Side-chain swaps in an antibody against ATP synthase subunit epsilon

A glutamate, held by both a salt bridge and hydrogen bonding from the starting antibody, marked the binding site on the epsilon subunit of bacterial F1 ATP synthase. All structures and binding changes described here were computed, and none was checked by measurement.

Target sequence: MNLQLITPESAIFKGEVSSVTLPGEMGQLTVLPGHTVLLAKLASGKAKFTAKEGEKVYTLGPGTLEVSNDKVTVLVASATAQ

Starting antibody Fv: VH: EVQLVQSGPELKKPGASVKVSCKASGYNFAIMILNWVRQAPGQGLEWMGWIVVLFDKRTYADDFKGRFVFSLDTSVSTAYLQISSLKAEDTAVYYCERESPPSNWGQGTLVTVSS VL: DIQVTQSPSSLSASVGDRVTITCITSTDSGKGLNWYQQKPGKVPKLLISGASNLQPGVPSRFSGSGSGTDFTLTISSLQPEDVATYYCLQDDKNVNTFGQGTKVEIK

Co-folded model of the target and the binder:
Amino acid sequence: MNLQLITPESAIFKGEVSSVTLPGEMGQLTVLPGHTVLLAKLASGKAKFTAKEGEKVYTLGPGTLEVSNDKVTVLVASATAQ
Amino acid sequence: EVQLVQSGPELKKPGASVKVSCKASGYNFAIMILNWVRQAPGQGLEWMGWIVVLFDKRTYADDFKGRFVFSLDTSVSTAYLQISSLKAEDTAVYYCERESPPSNWGQGTLVTVSS
Amino acid sequence: DIQVTQSPSSLSASVGDRVTITCITSTDSGKGLNWYQQKPGKVPKLLISGASNLQPGVPSRFSGSGSGTDFTLTISSLQPEDVATYYCLQDDKNVNTFGQGTKVEIK
């Protein structure tokens, strides 16, 4: 599963992940490989994902999530590493 | 159904400018990520760069920094590629493509630069 | 500077043959590698994303494998409609890069 995490300033992360947990507007959501197509709004909150180099945690501003065919695209106002 | 419809073919002289349009429909344009791809006659595909519509964030491959400019008009769900100071080697088909599986390609725009 | 090298540059095979195309990237892309098909006179079409994810409507004779720097597109039984040029694309954080293409023809 591939994640791209993009803010207005930069592409924060682009790479393979085994899982992504995000602050959905309606609550926490987790994306795993094989997830169905999803378009959702994201609230401000913590995101967590597992990359080859280990677990990464970010504090996100609000934004959008698109999941399609194991591509996860996260467009958010801000992303700050924890 | 997502569709990308590009402007028609262009015949230009060296030194002129051209603006290729790519109109999107069937999806929320504001959240699209669009690639621009060039293919010279009989040659392979070249990735020119991309634009994140939500942020108007433009990224160019090194060979396309300078005379090539991406832009948007969100009121008409349209992305643009402008090429200034046209050279004969700019003769190519220019594609816009939506970055997300399943991807969608515009039909291509042939730009011919000839004296 | 990212370089993506496909091999072979061209091939000719018979209907029913197994065809293998390789793509070698100069940097580790993980599974960030896509395969495209371009038939003569047509726009390109995405076949495989994320190294191995077959796109909707693509025949099951197409498959992709690999990770890191070495990737393979396989056509298990070549058909006449598979005459095309095939491209890999490395999906990198900053810049995407196409391979030079592999032209596939029928003998």

Antibody residues are labelled HC (heavy chain) or LC (light chain) and numbered sequentially along each chain; unlabelled residues belong to the target. The glutamate, Glu66, lay on a strand between a hydrophobic patch (Ile6, Leu39, Leu75) and a polar region (Lys14, Asn69, Lys71). Each candidate was made from, and compared with, the best design so far, called the parent.

Model output for HC Ala30 to Ser, HC Leu54 to Met and LC Asn53 to Tyr indicated improved binding. The tyrosine, in CDR-L2, lay against loop residues Asn69 and Asp70, which the asparagine had only grazed. HC Met54 kept the contact with Leu75, and HC position 30 had no lasting contact in either form. The ring's broader surface plausibly helped, though it was not tested alone. This candidate became the parent.

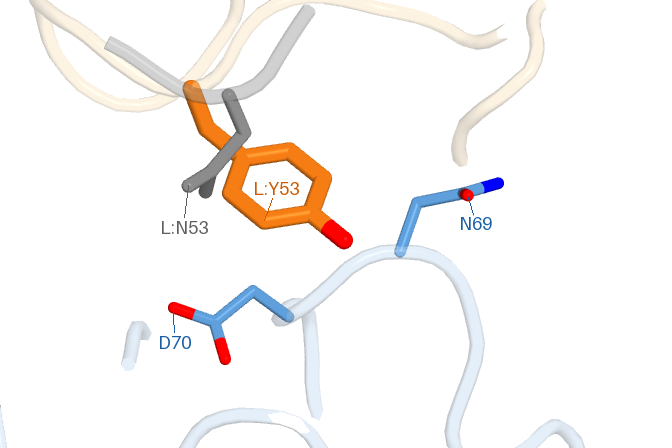
LC Asn53 to Tyr beside target Asn69 and Asp70, with the old side chain gray, the new one orange and target residues blue. Each close-up shows one of several predicted models, with close polar atoms joined by dashes; some don't hold up in repeat predictions, and the text doesn't count them.

According to the model, HC Phe55 to Glu with LC Asn96 to Lys likely diminished binding greatly. The candidate could not be placed reliably on the target. In CDR-H2, HC Phe55 had covered Ile6, Thr7, Pro8, Leu75 and Val76, a largely nonpolar surface where a carboxylate would be costly to bury. The new lysine may also have been repelled by Lys14.

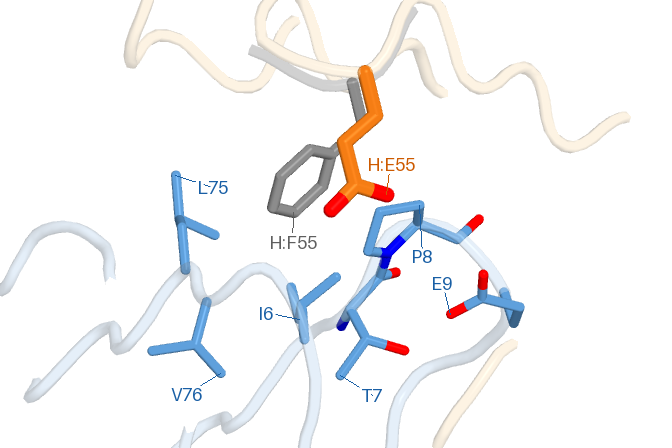
HC Phe55 to Glu, laid onto the parent's pose, near target Ile6, Pro8, Leu75 and Val76.

The antibody bearing HC Lys57 to Val and LC Lys93 to Trp was predicted to engage the target far less tightly than the parent. Its pose was uncertain. HC Lys57 had touched Ser10, while LC Lys93, in CDR-L3, had lain along Ala11, Ile12 and Lys14 and hydrogen-bonded to the Ile12 backbone. A rigid indole may have been a poor substitute for that flexible amine.

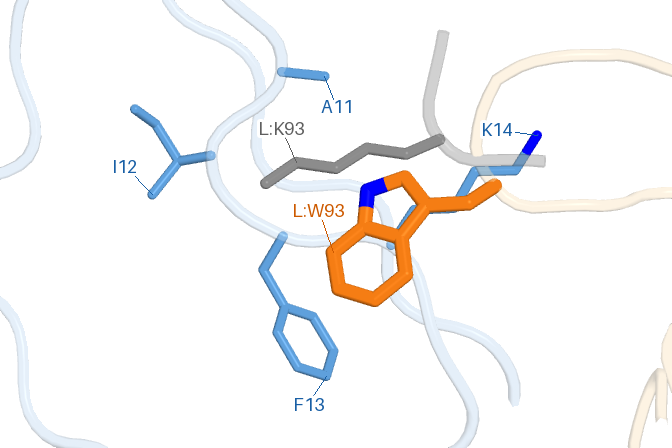
LC Lys93 to Trp beside target Ala11, Ile12, Phe13 and Lys14.

Per the model, HC Ile31 to Lys with HC Pro101 to Arg probably lowered affinity sharply. No dependable complex emerged. HC Ile31, in CDR-H1, had rested on Leu39 and Thr64, and HC Pro101, in CDR-H3, against Asn69 and Lys71. Positive charge beside a leucine or a lysine could have been unfavorable.

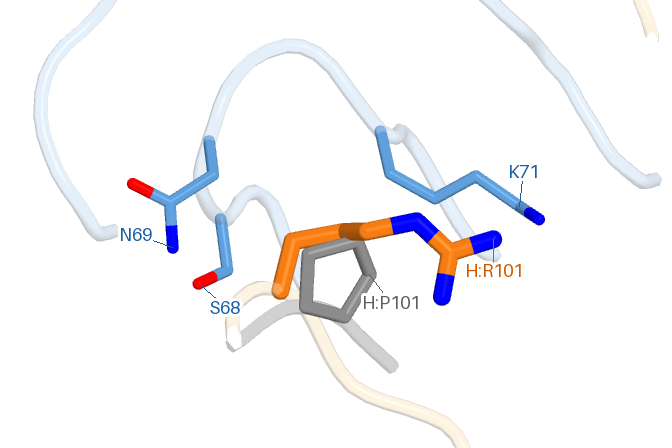
HC Pro101 to Arg, laid onto the parent's pose, near target Ser68, Asn69 and Lys71.

For HC Arg98 to Tyr with LC Pro56 to Leu, the model indicated severely impaired binding. The CDR-H3 salt bridge to Glu66 became a neutral hydrogen bond, and LC Leu56 lost the proline's contact with Asn69. Leaving the glutamate without its countercharge was a likely cost.

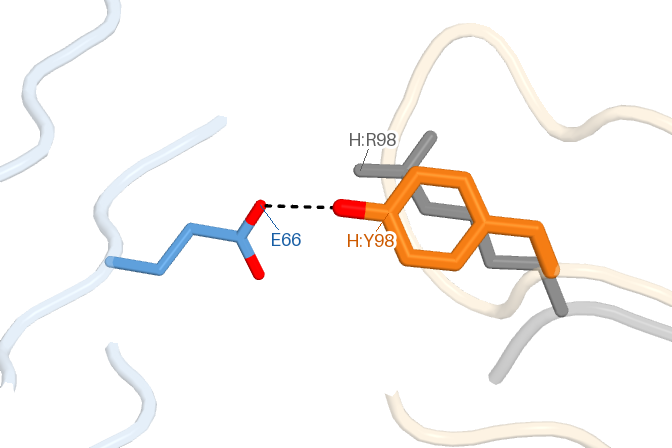
HC Arg98 to Tyr beside target Glu66.

The prediction for HC Met54 to Phe, LC Lys31 to Asn and LC Gly50 to Thr was diminished binding. HC Phe54 reached Thr64 as well as Leu75, and both new LC residues met Asn2. These added contacts did not explain the decline, although removing the lysine's charge beside Glu16 might have contributed.

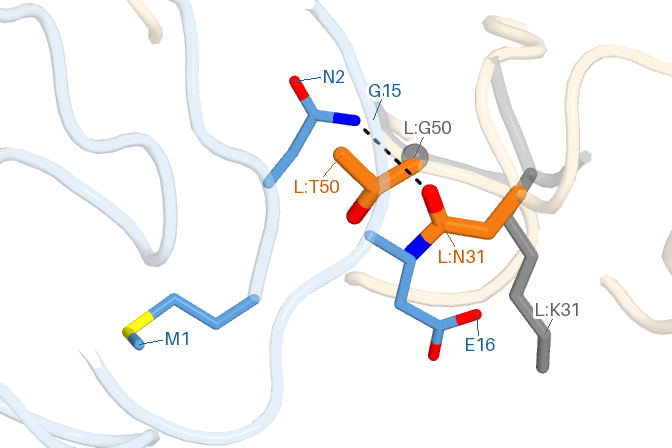
LC Lys31 to Asn and LC Gly50 to Thr near target Asn2 and Glu16.

With HC Val52 to Ile, HC Pro102 to Asp and LC Asp91 to Asn, the antibody was expected to bind much less tightly. The model settled on no clear pose. LC Asp91 had formed salt bridges with Lys14 and Lys71, which an amide cannot do. The other swaps added bulk against Ile6 and Leu75 and charge near Ser68 and Asn69, so the cause remained open.

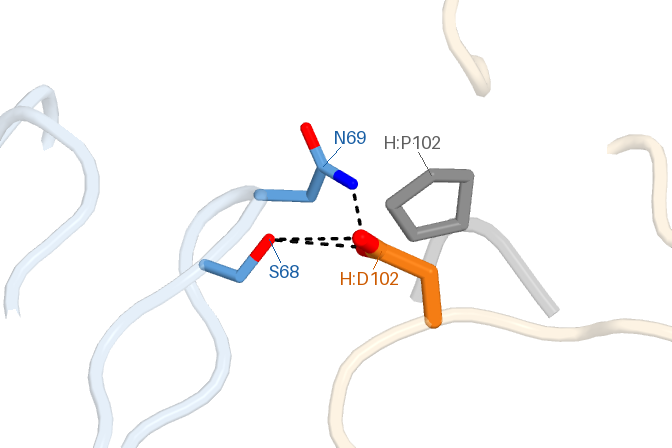
HC Pro102 to Asp near target Ser68 and Asn69.

HC Ile31 to Arg, LC Tyr53 to Trp and LC Asp92 to Tyr probably lowered affinity in the model. The arginine kept Thr64 but left Leu39, and LC Tyr92 touched Gly15 in place of a backbone hydrogen bond to Lys14. The tryptophan's extra reach to Gly34 apparently did not compensate.

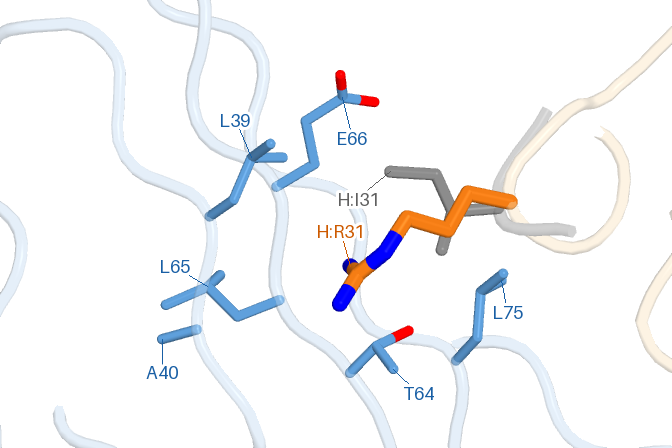
HC Ile31 to Arg near target Leu39, Thr64 and Glu66.

Model output for HC Ile31 to Thr, LC Asp91 to Glu and LC Lys93 to Phe pointed to greatly impaired binding. The binding mode was unresolved. Threonine offered Leu39 less nonpolar surface, glutamate lengthened the acid facing Lys14 and Lys71, and phenylalanine lacked an amine for the Ile12 backbone. Any of these could have been responsible.

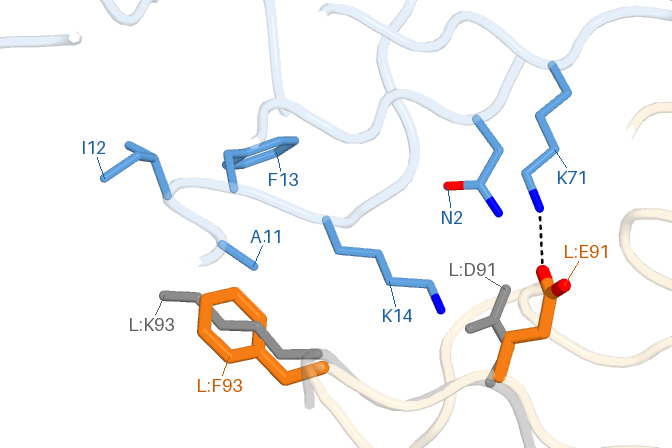
LC Lys93 to Phe and LC Asp91 to Glu near target Ile12, Lys14 and Lys71.

From what the model showed, HC Glu99 to Asp with LC Gly32 to Leu likely enhanced binding greatly. The shorter CDR-H3 acid kept the Lys71 salt bridge and added a hydrogen bond to Gln4. In CDR-L1, leucine settled against Asn2, Lys14 and Gly15, where glycine had made no lasting contact, presumably filling empty space. LC Asp91 gave up Lys71 but retained Lys14. Both swaps were carried into the new parent.

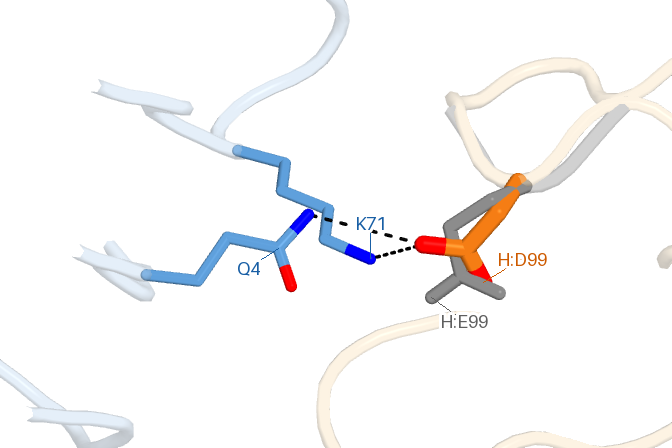
HC Glu99 to Asp beside target Gln4 and Lys71.

The candidate bearing LC Leu32 to Glu and LC Asp91 to Phe was predicted to bind far less tightly than this parent. The glutamate touched only Gly15, and the phenylalanine scarcely reached Lys14. That lysine thus lost both its salt bridge and its nonpolar cover, a plausible reason for the drop.

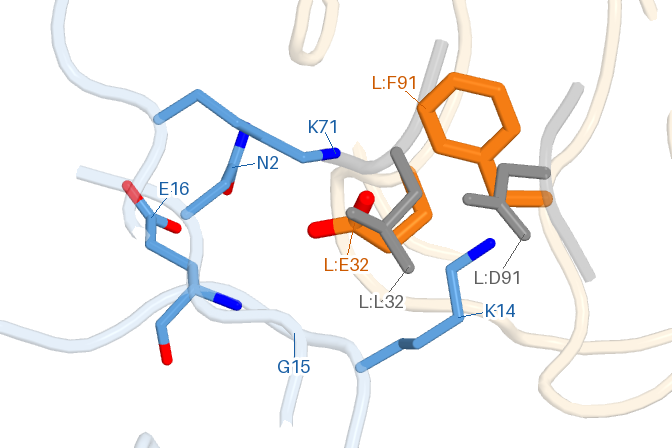
LC Leu32 to Glu and LC Asp91 to Phe near target Asn2, Lys14 and Gly15.

Per the model, HC Lys57 to Leu with HC Pro101 to Phe probably boosted affinity. Leucine gave up a hydrogen bond to the Glu9 backbone but spread across Pro8, Glu9 and Ser10. Phenylalanine preserved the backbone hydrogen bonds to Ser68 and Asn69 and lay against Lys71, whose aliphatic stem can suit a ring. Better nonpolar packing may have outweighed contacts lost nearby, and this candidate became the parent.

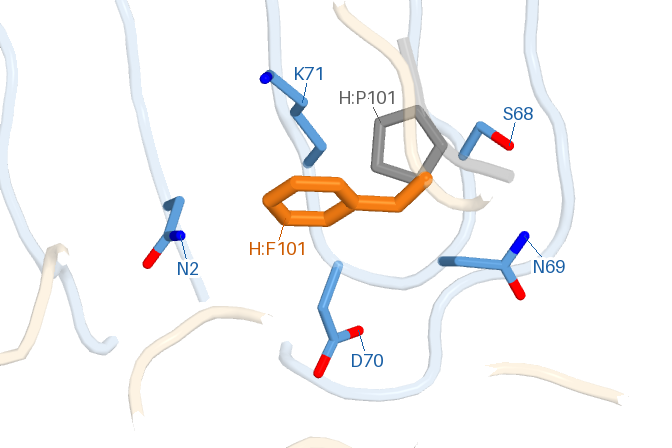
HC Pro101 to Phe beside target Ser68, Asn69 and Lys71.

For HC Ile31 to Phe with HC Ile33 to Phe, the output indicated strongly impaired binding. No credible pose was found. The isoleucines had touched Leu39 and skimmed Gln4, Ile6, Thr73 and Leu75, respectively, and the larger rings may have crowded these strands.

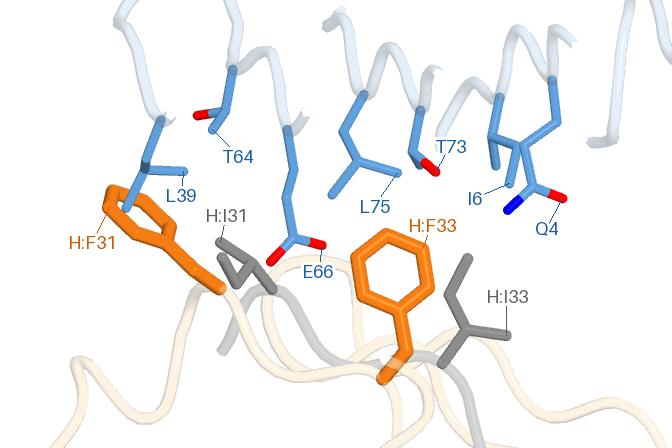
HC Ile31 to Phe and HC Ile33 to Phe near target Ile6, Leu39 and Leu75.

The model suggested that HC Tyr27 to Gly, LC Gly30 to Tyr and LC Leu32 to Gly likely had little effect on binding. The glycines abandoned Glu66 and the surface around Lys14, while the new tyrosine only brushed Lys52 and Glu53. New contacts from HC Ile31, HC Asp99 and HC Phe101 may have compensated, so LC Leu32 did not appear indispensable. The parent was retained.

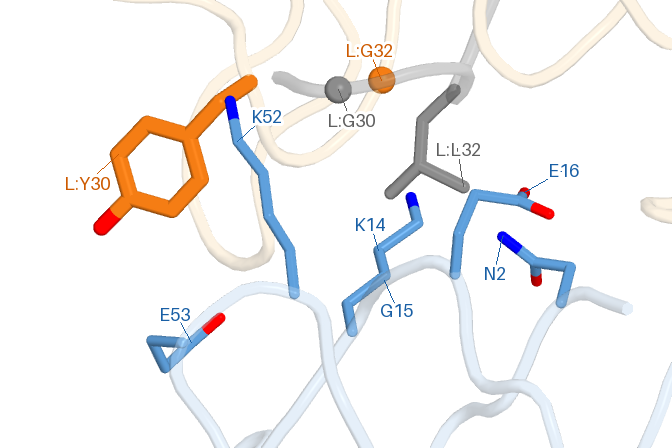
LC Leu32 to Gly and LC Gly30 to Tyr near target Asn2, Lys14, Lys52 and Glu53.

The antibody bearing HC Asp99 to Glu and LC Tyr53 to Arg was expected to bind about as tightly as the parent. The glutamate kept Gln4 and Lys71 and added a salt bridge to Lys14. The arginine paired with Asp70, which the tyrosine by then hardly touched. The extra ion pairs perhaps only repaid the cost of displacing water, and neither swap was kept.

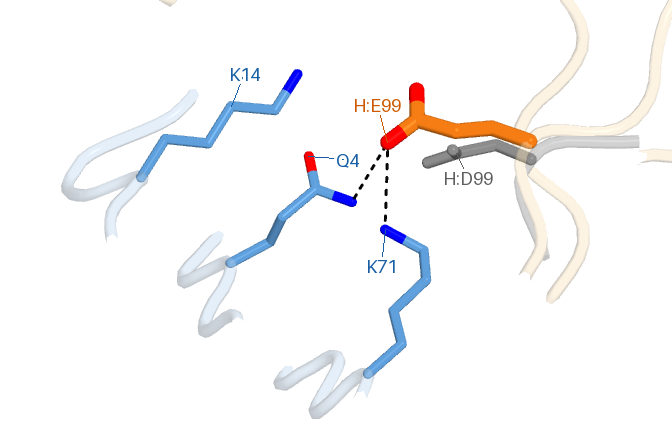
HC Asp99 to Glu beside target Gln4, Lys14 and Lys71.

HC Leu57 to Tyr with LC Pro56 to Leu probably lowered affinity, according to the model. Tyrosine covered the same Pro8 to Ser10 stretch and hydrogen-bonded to the Glu9 backbone, while LC Leu56 lost a faint contact with Asn69. The contacts offered little explanation, although replacing the proline may have altered CDR-L2.

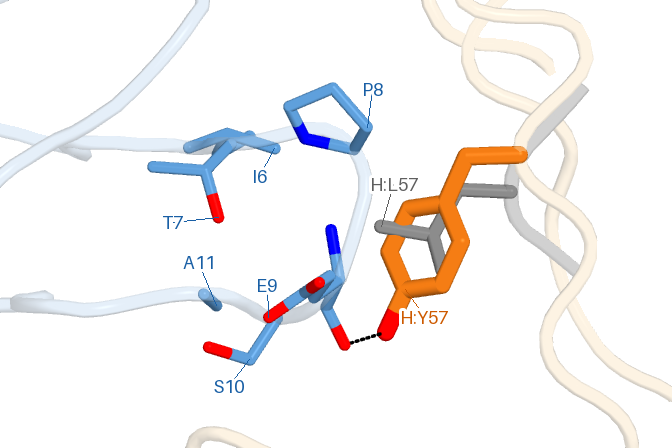
HC Leu57 to Tyr beside target Pro8, Glu9 and Ser10.

The best design overall therefore carried HC Ser30, HC Met54, HC Leu57, HC Asp99, HC Phe101, LC Leu32 and LC Tyr53. It had a confidently modelled interface and was predicted to bind far better than the starting antibody.

Final sequence: VH: EVQLVQSGPELKKPGASVKVSCKASGYNFSIMILNWVRQAPGQGLEWMGWIVVMFDLRTYADDFKGRFVFSLDTSVSTAYLQISSLKAEDTAVYYCERDSFPSNWGQGTLVTVSS VL: DIQVTQSPSSLSASVGDRVTITCITSTDSGKLLNWYQQKPGKVPKLLISGASYLQPGVPSRFSGSGSGTDFTLTISSLQPEDVATYYCLQDDKNVNTFGQGTKVEIK

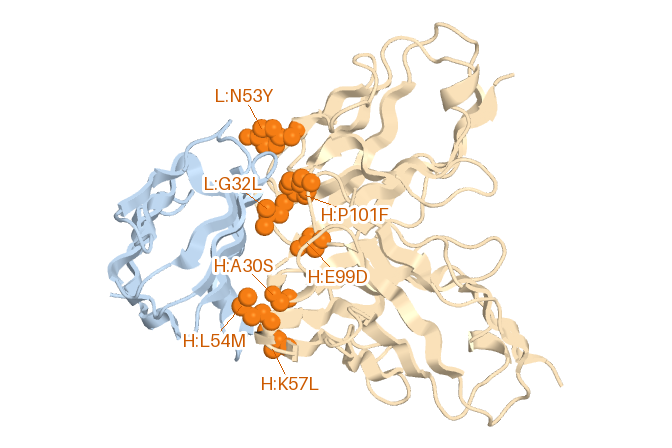
The final complex, with the target pale blue, the antibody pale orange and side chains that differ from the start as orange spheres.

Although the swaps were never tested singly, the predictions favored nonpolar cover on the hydrophobic side of the site: HC Phe55 over Ile6, Pro8, Leu75 and Val76, HC Met54 on Leu75, HC Ile31 on Leu39, and HC Leu57 along Pro8 to Ser10. On the polar side they favored matched charges, with HC Arg98 for Glu66, LC Asp91 for Lys14 and either acid at HC position 99 for Lys71. HC Phe101 suited the surface at Lys71, while LC Leu32 was compatible with the best design but apparently dispensable. The changes to avoid, each seen only in candidates predicted to bind worse, were charge at HC positions 31, 55 or 101, added bulk at HC positions 31 and 33, rings at LC position 93, leucine at LC position 56, and replacement of HC Arg98 or LC Asp91.